# Designing a minibinder against a phage protein

The target was a phage protein, or possibly one domain of it: MKIKIEKEMNLPELIQWAWDNPKLSGNKRFYSNDVERNCCVTFDVDSILCNVTGYVSINDKFTVQEEI

The starting minibinder: QFNVNLNSNSPTLFFRLLDFFEKYGDPEVIERIRRLSGGSKKEQKEAIELMAKIFEKMSDEDFEEVLREIEEDEEGFQLVVIGFLLAMDRRAKQ

Predicted complex (target, then binder):
């Protein structure tokens, strides 16, 4: 049985995670945990390059799910 | 608070930072970065990693100056910005 866990990351950590996990990050949207920010990070299909909708701060946090 | 532009492909930022790349990197590495940046996504990933290694070597003073240059650049060059962000994370975890 696999268990999902959640990890909180800043932008540089999210980019490195996306590089390490392209099947989980490709063509996915990642929203800042601060609900008042209109910030969305997306990765291309290979998860090497990304785009930001709105403004992102280095201090913004993003939640990703991992299976263990 | 650091705001970044990741939506641009213009190489202008790379050329604005060239003096910093020359201070901390070999001319052959810098030329390799230029060629890889125009290549495939695999090649662009290699260019990003090479730039991140250069940014990792910088003094704190120079690193903060590069940060200001990136913040002031409206066009951005995504490869440079990603490389800088990776280096920032790696320096913070040393």
């Amino acid at each position: 049985m696999k268990i999902k866990i959640e990890k909180e990351m800043n932008l540089p950590e999210l980019i490195q995670w996306a590089w390490d996990n392209p099947k989980l990050s490709g063509n996915k949207r990642f929203y800042s945990n601060d609900v008042e920010r209109n910030c969305c990070v997306t990765f291309d299909v290979d998860s090497i390059l990304c785009n930001v909708t709105g403004y992102v701060s280095i201090n913004d946090k993003f939640t990703v799910q991992e299976e263990i | 608070q650091f705001n970044v532009n990741l939506n641009s492909n213009s190489p202008t930022l790379f050329f604005r930072l060239l003096d910093f790349f020359e201070k901390y990197g070999d001319p052959e590495v810098i030329e390799r970065i230029r060629r890889l940046s125009g290549g495939s996504k695999k090649e662009q990933k290699e260019a990003i990693e090479l730039m991140a290694k250069i940014f990792e070597k910088m003094s704190d003073e120079d690193f903060e100056e590069v940060l200001r240059e990136i913040e002031e650049d409206e066009e951005g060059f995504q490869l440079v910005v990603i490389g800088f962000l990776l280096a920032m994370d790696r320096r913070a975890k040393q």

All structures and outcomes here were computed, with each swap judged from a predicted interface rather than by experiment.

1. Swapping valine 4 to phenylalanine left the ranking essentially unchanged. In this binder loop, valine had only grazed the target's Leu11 and Val56. The larger ring rested against target Val56 and Ile58, and its backbone hydrogen-bonded to that of Val56. The extra contact brought no predicted gain, and the parent sequence stayed as it was.

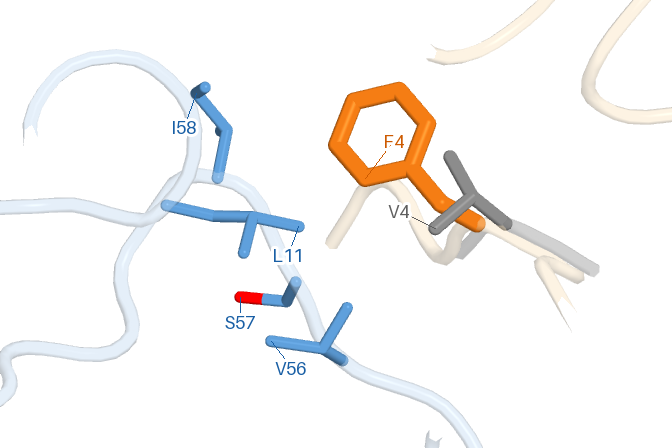
Valine 4 to phenylalanine, with the old side chain in gray, the new one in orange, and target Leu11, Val56, Ser57 and Ile58 in blue. These views use one predicted model apiece and draw its polar contacts as dashes; the discussion ignores those that don't recur across predictions.

2. Changing lysine 41 to leucine, leucine 85 to serine and arginine 90 to leucine made the modelled interface deteriorate sharply. In the parent, Lys41 on helix 3 formed a salt bridge with target Asp44. On helix 5, Leu85 lay against target Leu11 and Pro12, and Arg90 hydrogen-bonded to target Gln16. The variant could not be placed reliably, so there was no telling which loss mattered.

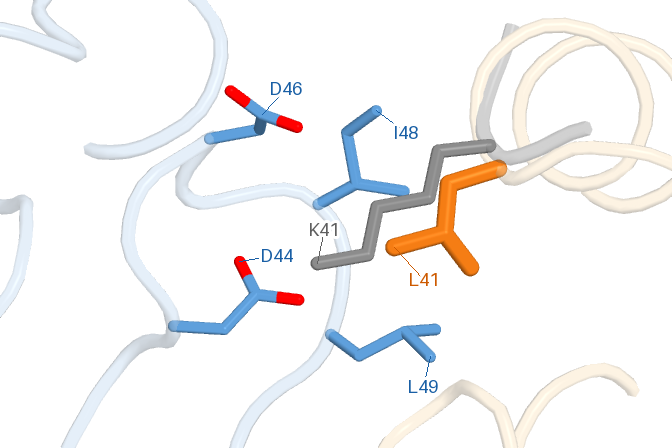
Lysine 41 to leucine, overlaid on the parent's pose, with target Asp44, Asp46, Ile48 and Leu49.

3. Leucine 79 to isoleucine, in helix 5, made no real difference to predicted affinity. The leucine had just brushed target Leu49, and the isoleucine made no lasting contact, while the binder's Lys41 settled against Leu49. Either hydrophobic side chain seemed acceptable, and the parent kept its leucine.

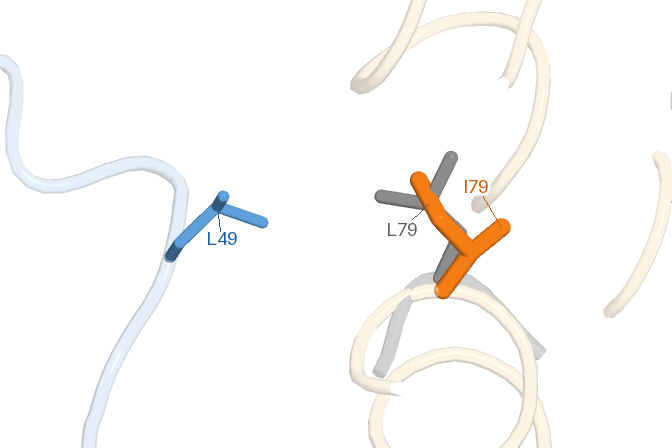
Leucine 79 to isoleucine, beside target Leu49.

4. With arginine 90 swapped to phenylalanine, the modelled interface improved, and this variant became the parent sequence. The hydrogen bond to target Gln16 disappeared, and the new ring found no regular partner on the target. Elsewhere, binder Lys41 and Leu79 gained contact with target Leu49, while binder Leu86 drew away from target Ile15 and Gln16. These shifts do not clearly explain the gain, but the arginine's hydrogen bond was evidently dispensable.

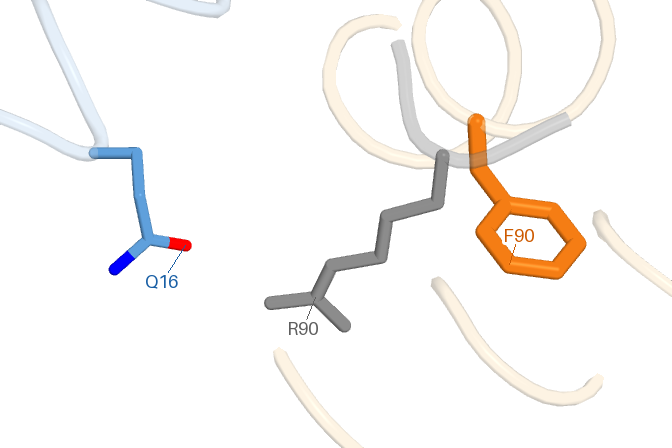
Arginine 90 to phenylalanine, near target Gln16.

5. A variant combining phenylalanine 2 to leucine, asparagine 7 to methionine and leucine 86 to lysine ranked worse. Position 2 lost its hold on target Ile58, and position 7 traded a hydrogen bond to the backbone of target Val52 for contact with Asn51. In helix 5, Lys86 still lay against target Trp19 and hydrogen-bonded to Gln16, but lacked leucine's contact with Pro12. The backbone bond between binder Val4 and target Val56 also went. Any of the three swaps could have contributed.

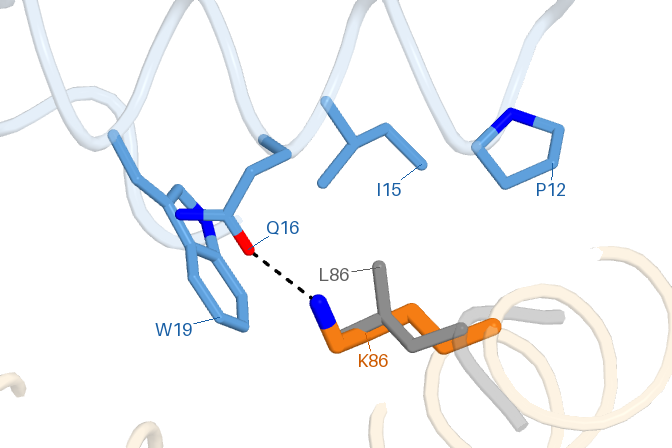
Leucine 86 to lysine, with target Pro12, Ile15, Gln16 and Trp19.

6. Predicted affinity was much lower after swapping lysine 45 to tryptophan, glutamine 78 to arginine and aspartate 89 to lysine. Lys45, in helix 3, had rested on target Trp19 and Ile48. In helix 5, Gln78 had touched target Leu49 and hydrogen-bonded to the backbone of Cys50, while Asp89 sat against target Pro12. All three replacements were larger, so crowding was plausible, but no dependable pose emerged to show it.

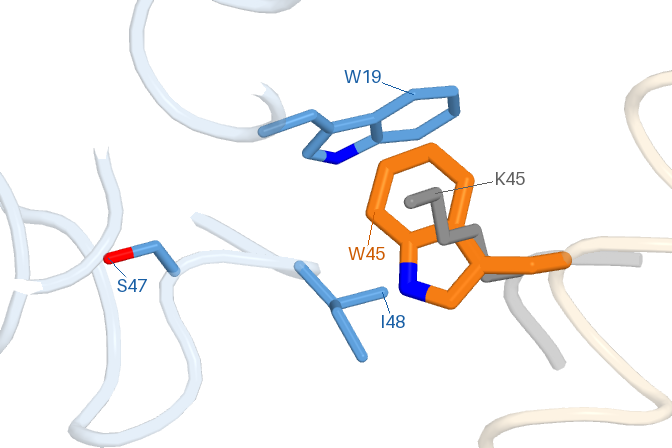
Lysine 45 to tryptophan, overlaid on the parent's pose, with target Trp19, Ser47 and Ile48.

7. Glutamine 78 to glutamate, on its own, was predicted to bind worse. Both the contact with target Leu49 and the hydrogen bond to the Cys50 backbone vanished. Binder Asn7 also lost its bond to target Val52, which binder Phe77 now touched. Glutamate has nearly the shape of glutamine, but it is charged and lacks the amide's hydrogen-bond donor, probably a poor match for this stretch of target backbone.

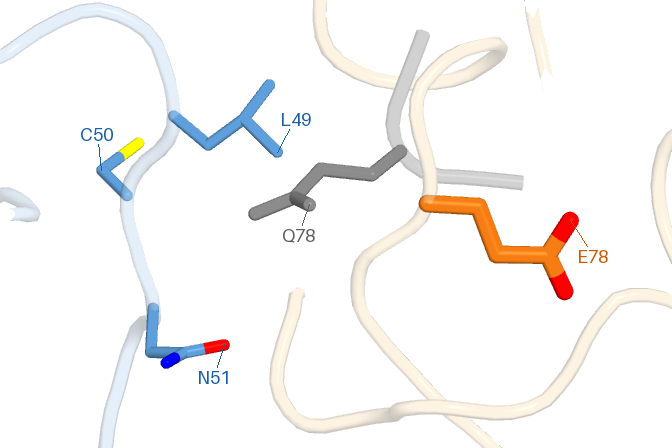
Glutamine 78 to glutamate, with target Leu49, Cys50 and Asn51.

8. The ranking held steady when lysine 93, near the end of helix 5, was swapped to arginine. Lysine had formed a salt bridge with target Glu13, which arginine hardly reached. Further along the helix, binder Leu85 and Leu86 gained contacts as Leu79 and Ile82 lost some. The salt bridge appeared to count for little, and the swap was not kept.

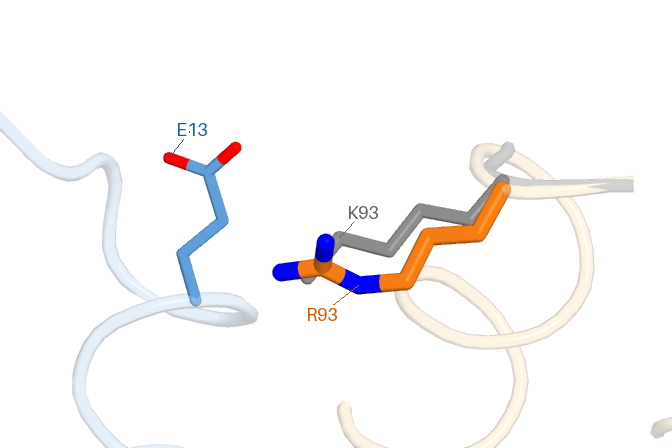
Lysine 93 to arginine beside target Glu13, with the old binder overlaid on the new pose.

9. Leucine 86 to alanine ranked far worse. The leucine had reached from helix 5 to target Pro12 and Trp19, and without it the binder had no convincing position on the target. A lone methyl group cannot cover the same hydrophobic surface. Since alanine suits helices well, lost packing was a likelier cause than a disrupted helix.

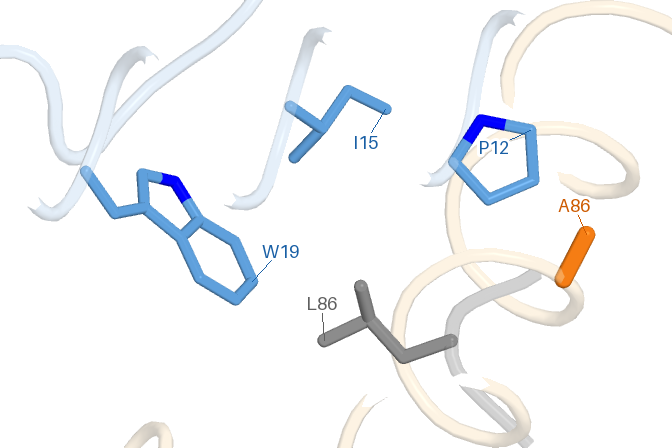
Leucine 86 to alanine, with target Pro12, Ile15 and Trp19.

10. Swapping aspartate 89 to alanine raised predicted affinity and gave a new parent sequence. Aspartate had touched target Pro12 while holding its negative charge close to target Glu13. Alanine kept the proline contact and presumably relieved the repulsion. Among other shifts, binder Lys41 gained a salt bridge to target Asp46 and contact with Ile48, and binder Ile82 moved from target Ile15 to Trp19. The bridge from binder Lys93 to Glu13 was lost, again suggesting that it was optional.

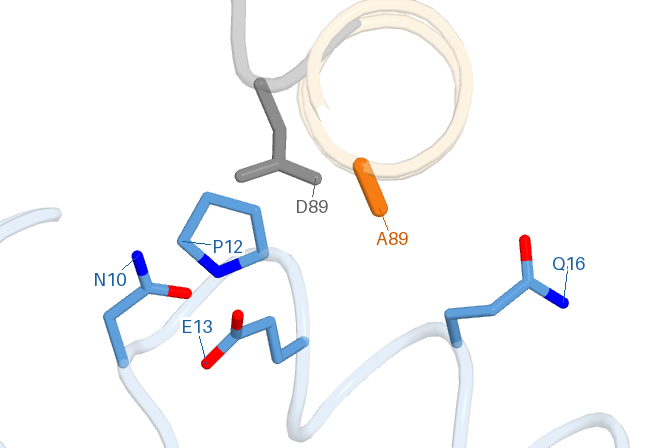
Aspartate 89 to alanine, with target Asn10, Pro12, Glu13 and Gln16.

11. Together, asparagine 7 to aspartate, lysine 45 to glutamate and alanine 89 to valine were predicted to bind far worse. The swaps removed the amide that bonded to target Val52, reversed a charge beside target Trp19 and Ile48, and put a branched side chain at the contact with target Pro12. Two new acids near a face carrying Asp44 and Asp46 may have been unwelcome, but the pose was too uncertain to single out a cause.

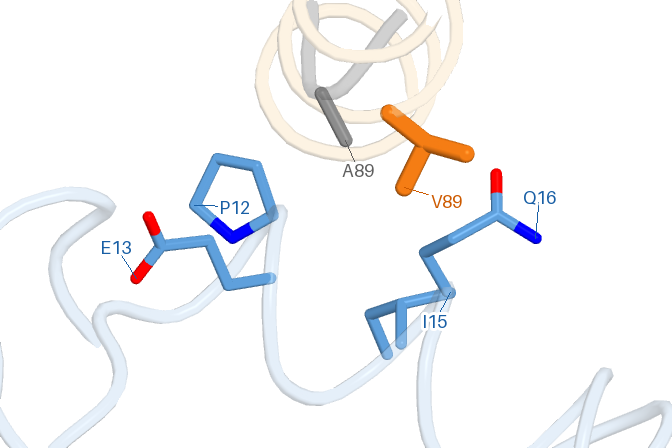
Alanine 89 to valine, overlaid on the parent's pose, with target Pro12, Glu13, Ile15 and Gln16.

12. The modelled interface deteriorated with valine 4 to phenylalanine, leucine 67 to methionine and alanine 89 to glutamine. Phe4 lay against target Leu11 and Val56 but lacked valine's backbone bond, and Met67 in helix 4 gave up leucine's contact with target Ile58. Gln89 stayed on target Pro12 and added hydrogen bonds to Asn10 and Glu13, yet the contacts that binder Lys41 and Ile82 had gained in variant 10 disappeared. Phe4 had been neutral in an earlier parent, which cast some suspicion on the other two swaps.

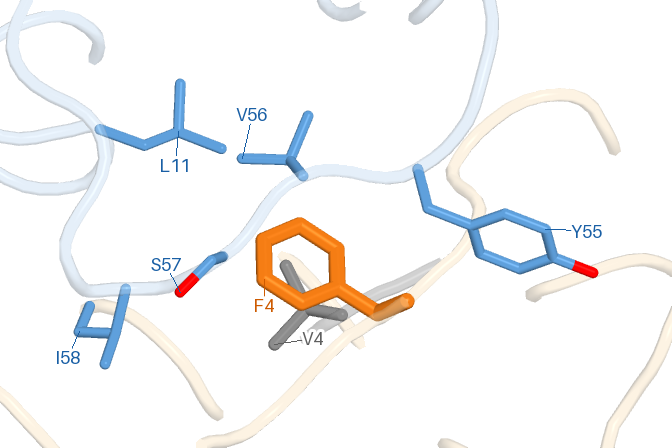
Valine 4 to phenylalanine, with target Leu11, Tyr55, Val56, Ser57 and Ile58.

13. Glutamine 1 to asparagine ranked level with the parent and was not carried forward. Although the glutamine had hydrogen-bonded to target Ser57 in the starting model, neither side chain made consistent contact in this setting. Shortening a loose terminal residue apparently mattered little.

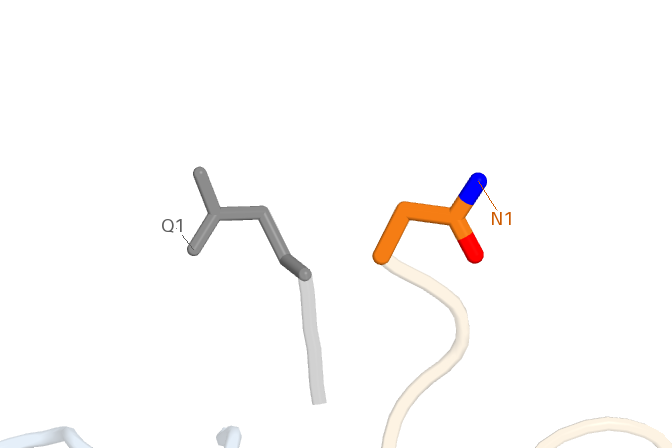
Glutamine 1 to asparagine, with no target residue close enough to be drawn.

14. Asparagine 7 to valine lowered predicted affinity greatly. From its loop, the asparagine had both touched target Val52 and hydrogen-bonded to its backbone, whereas valine merely skimmed Asn51. Valine's side chain cannot form hydrogen bonds, so this single swap suggested that the amide was an important anchor on the target's strand.

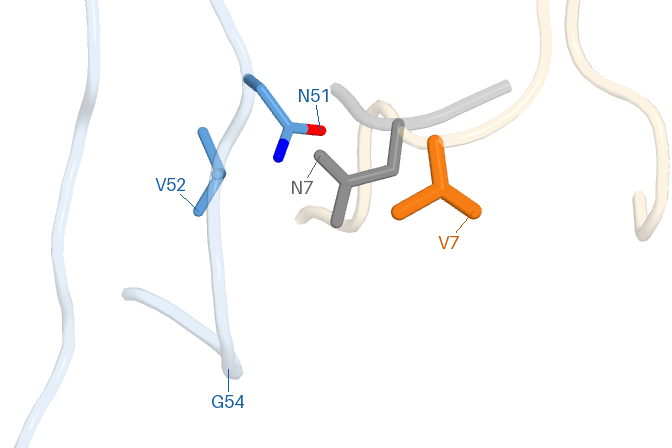
Asparagine 7 to valine, with target Asn51, Val52 and Gly54.

15. Leucine 86 to asparagine made the modelled interface much worse. In this parent, leucine nestled against target Ile15, Gln16 and Trp19, and asparagine only grazed all three. Binder Lys41 also lost its links to target Asp46 and Ile48. A shorter, polar side chain was probably a poor substitute on this largely hydrophobic patch.

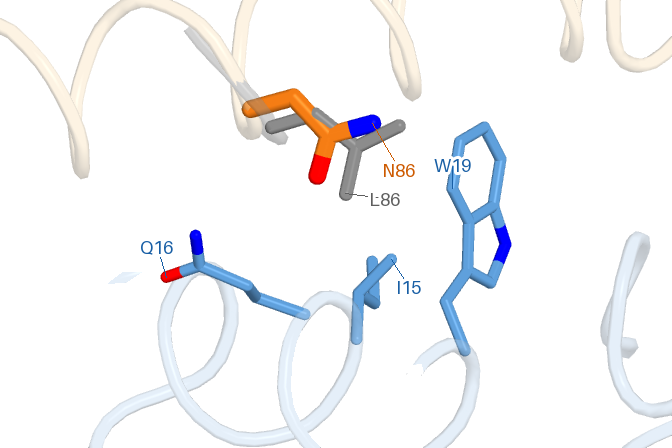
Leucine 86 to asparagine, with target Ile15, Gln16 and Trp19.

16. When leucine 79 was swapped to aspartate, the variant ranked far worse. It yielded no trustworthy pose, although the leucine had made only glancing contact with target Leu49. Given that isoleucine was tolerated, the position seemed to need hydrophobic character. Aspartate may have unsettled helix 5 or the binder's core, or placed a charge too near Leu49.

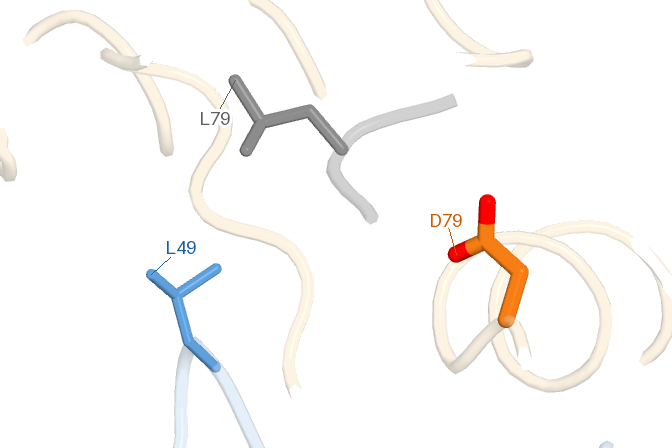
Leucine 79 to aspartate, overlaid on the parent's pose, beside target Leu49.

17. Leucine 86 to phenylalanine was predicted to bind worse. The ring met the same target residues, Ile15, Gln16 and Trp19, and binder Gln1, Gln78 and Ile82 each picked up a contact. However, binder Lys41 lost its salt bridge to target Asp46 and its packing against Ile48 and Leu49. The bulkier side chain may have nudged the binder out of its preferred seat.

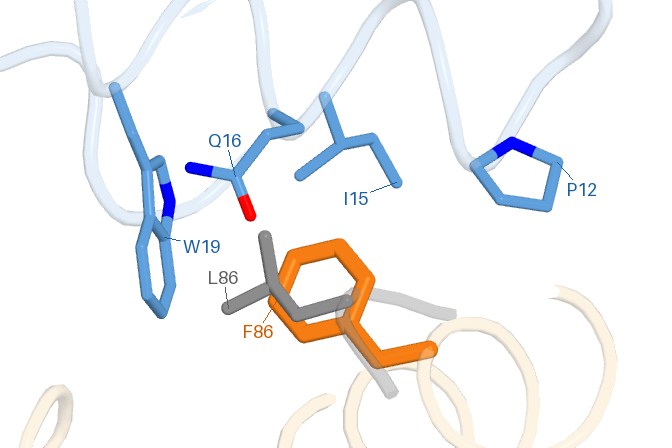
Leucine 86 to phenylalanine, with target Pro12, Ile15, Gln16 and Trp19.

18. Valine 4 to leucine, glutamine 44 to lysine and glutamate 65 to alanine together ranked better, and all three entered the parent sequence. Leu4 kept the backbone bond to target Val56, Lys44 in helix 3 brushed target Leu49 just as glutamine had, and position 65 in helix 4 had no stable contact before or after. The contacts therefore did not explain the gain. A more positive binder might suit the target's acidic residues, but none of these swaps was tested alone.

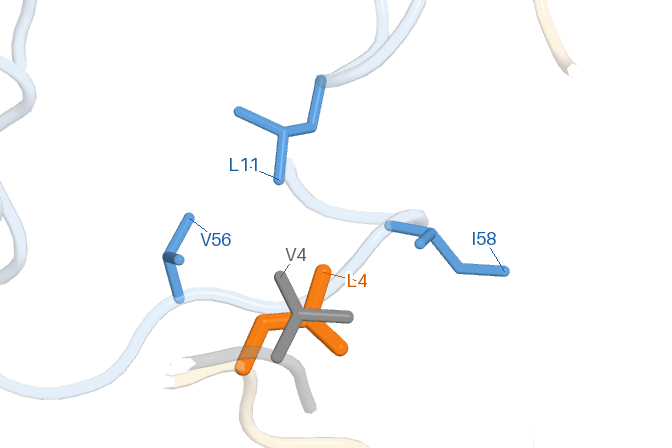
Valine 4 to leucine, with target Leu11, Val56 and Ile58.

19. Leucine 86 to arginine gave lower predicted affinity, so the leucine stayed. Arginine hydrogen-bonded to target Gln16 and still lay against Trp19, but no longer packed with Ile15. Its long stem may have preserved some of the hydrophobic contact that alanine and asparagine could not, though the new hydrogen bond did not appear to make up for the rest.

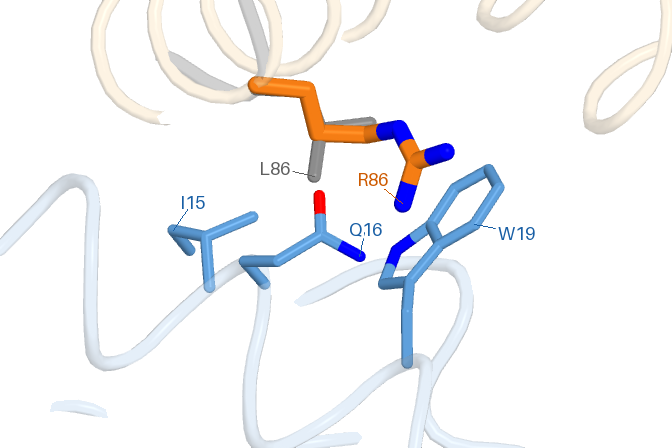
Leucine 86 to arginine, with target Ile15, Gln16 and Trp19.

The best design overall was variant 18, which carried Leu4, Lys44, Ala65, Ala89 and Phe90. It ranked far better than the start, and its interface was predicted with confidence.

The final sequence: QFNLNLNSNSPTLFFRLLDFFEKYGDPEVIERIRRLSGGSKKEKKEAIELMAKIFEKMSDEDFEAVLREIEEDEEGFQLVVIGFLLAMAFRAKQ

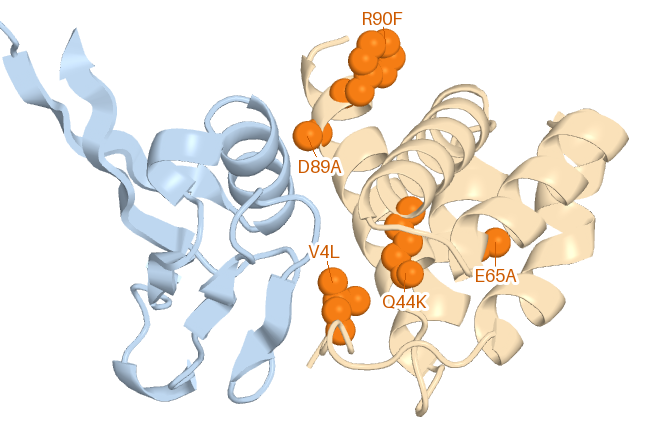
The whole final complex, with the target in pale blue, the binder in pale orange and the side chains that differ from the start as orange spheres.

Against this target, the predictions favored a hydrophobic face on the binder's helix 5, with Ile82, Leu85, Leu86, Met88 and Ala89 covering target Leu11, Pro12, Ile15, Trp19, Leu49 and Ile58. Position 86 was the best tested and wanted leucine: small or short polar replacements cost the most, and larger ones also fell short. Position 89 did best with a small, uncharged side chain beside target Pro12 and Glu13. Position 79 favored a hydrophobic residue despite its slight contact, and phenylalanine outranked arginine at position 90.

The favored polar anchors were neutral amides reaching the target's backbone, Asn7 to Val52 and Gln78 to Cys50, alongside a backbone bond from binder position 4 to target Val56. On helix 3, Lys41 paired with target Asp44 and Asp46, and Lys45 lay on target Trp19 and Ile48, although neither lysine was tested alone. The models argued against acids at binder positions 78, 79 and 89, against losing the amide at 7, and against trading the packing of Leu86 for a hydrogen bond to target Gln16.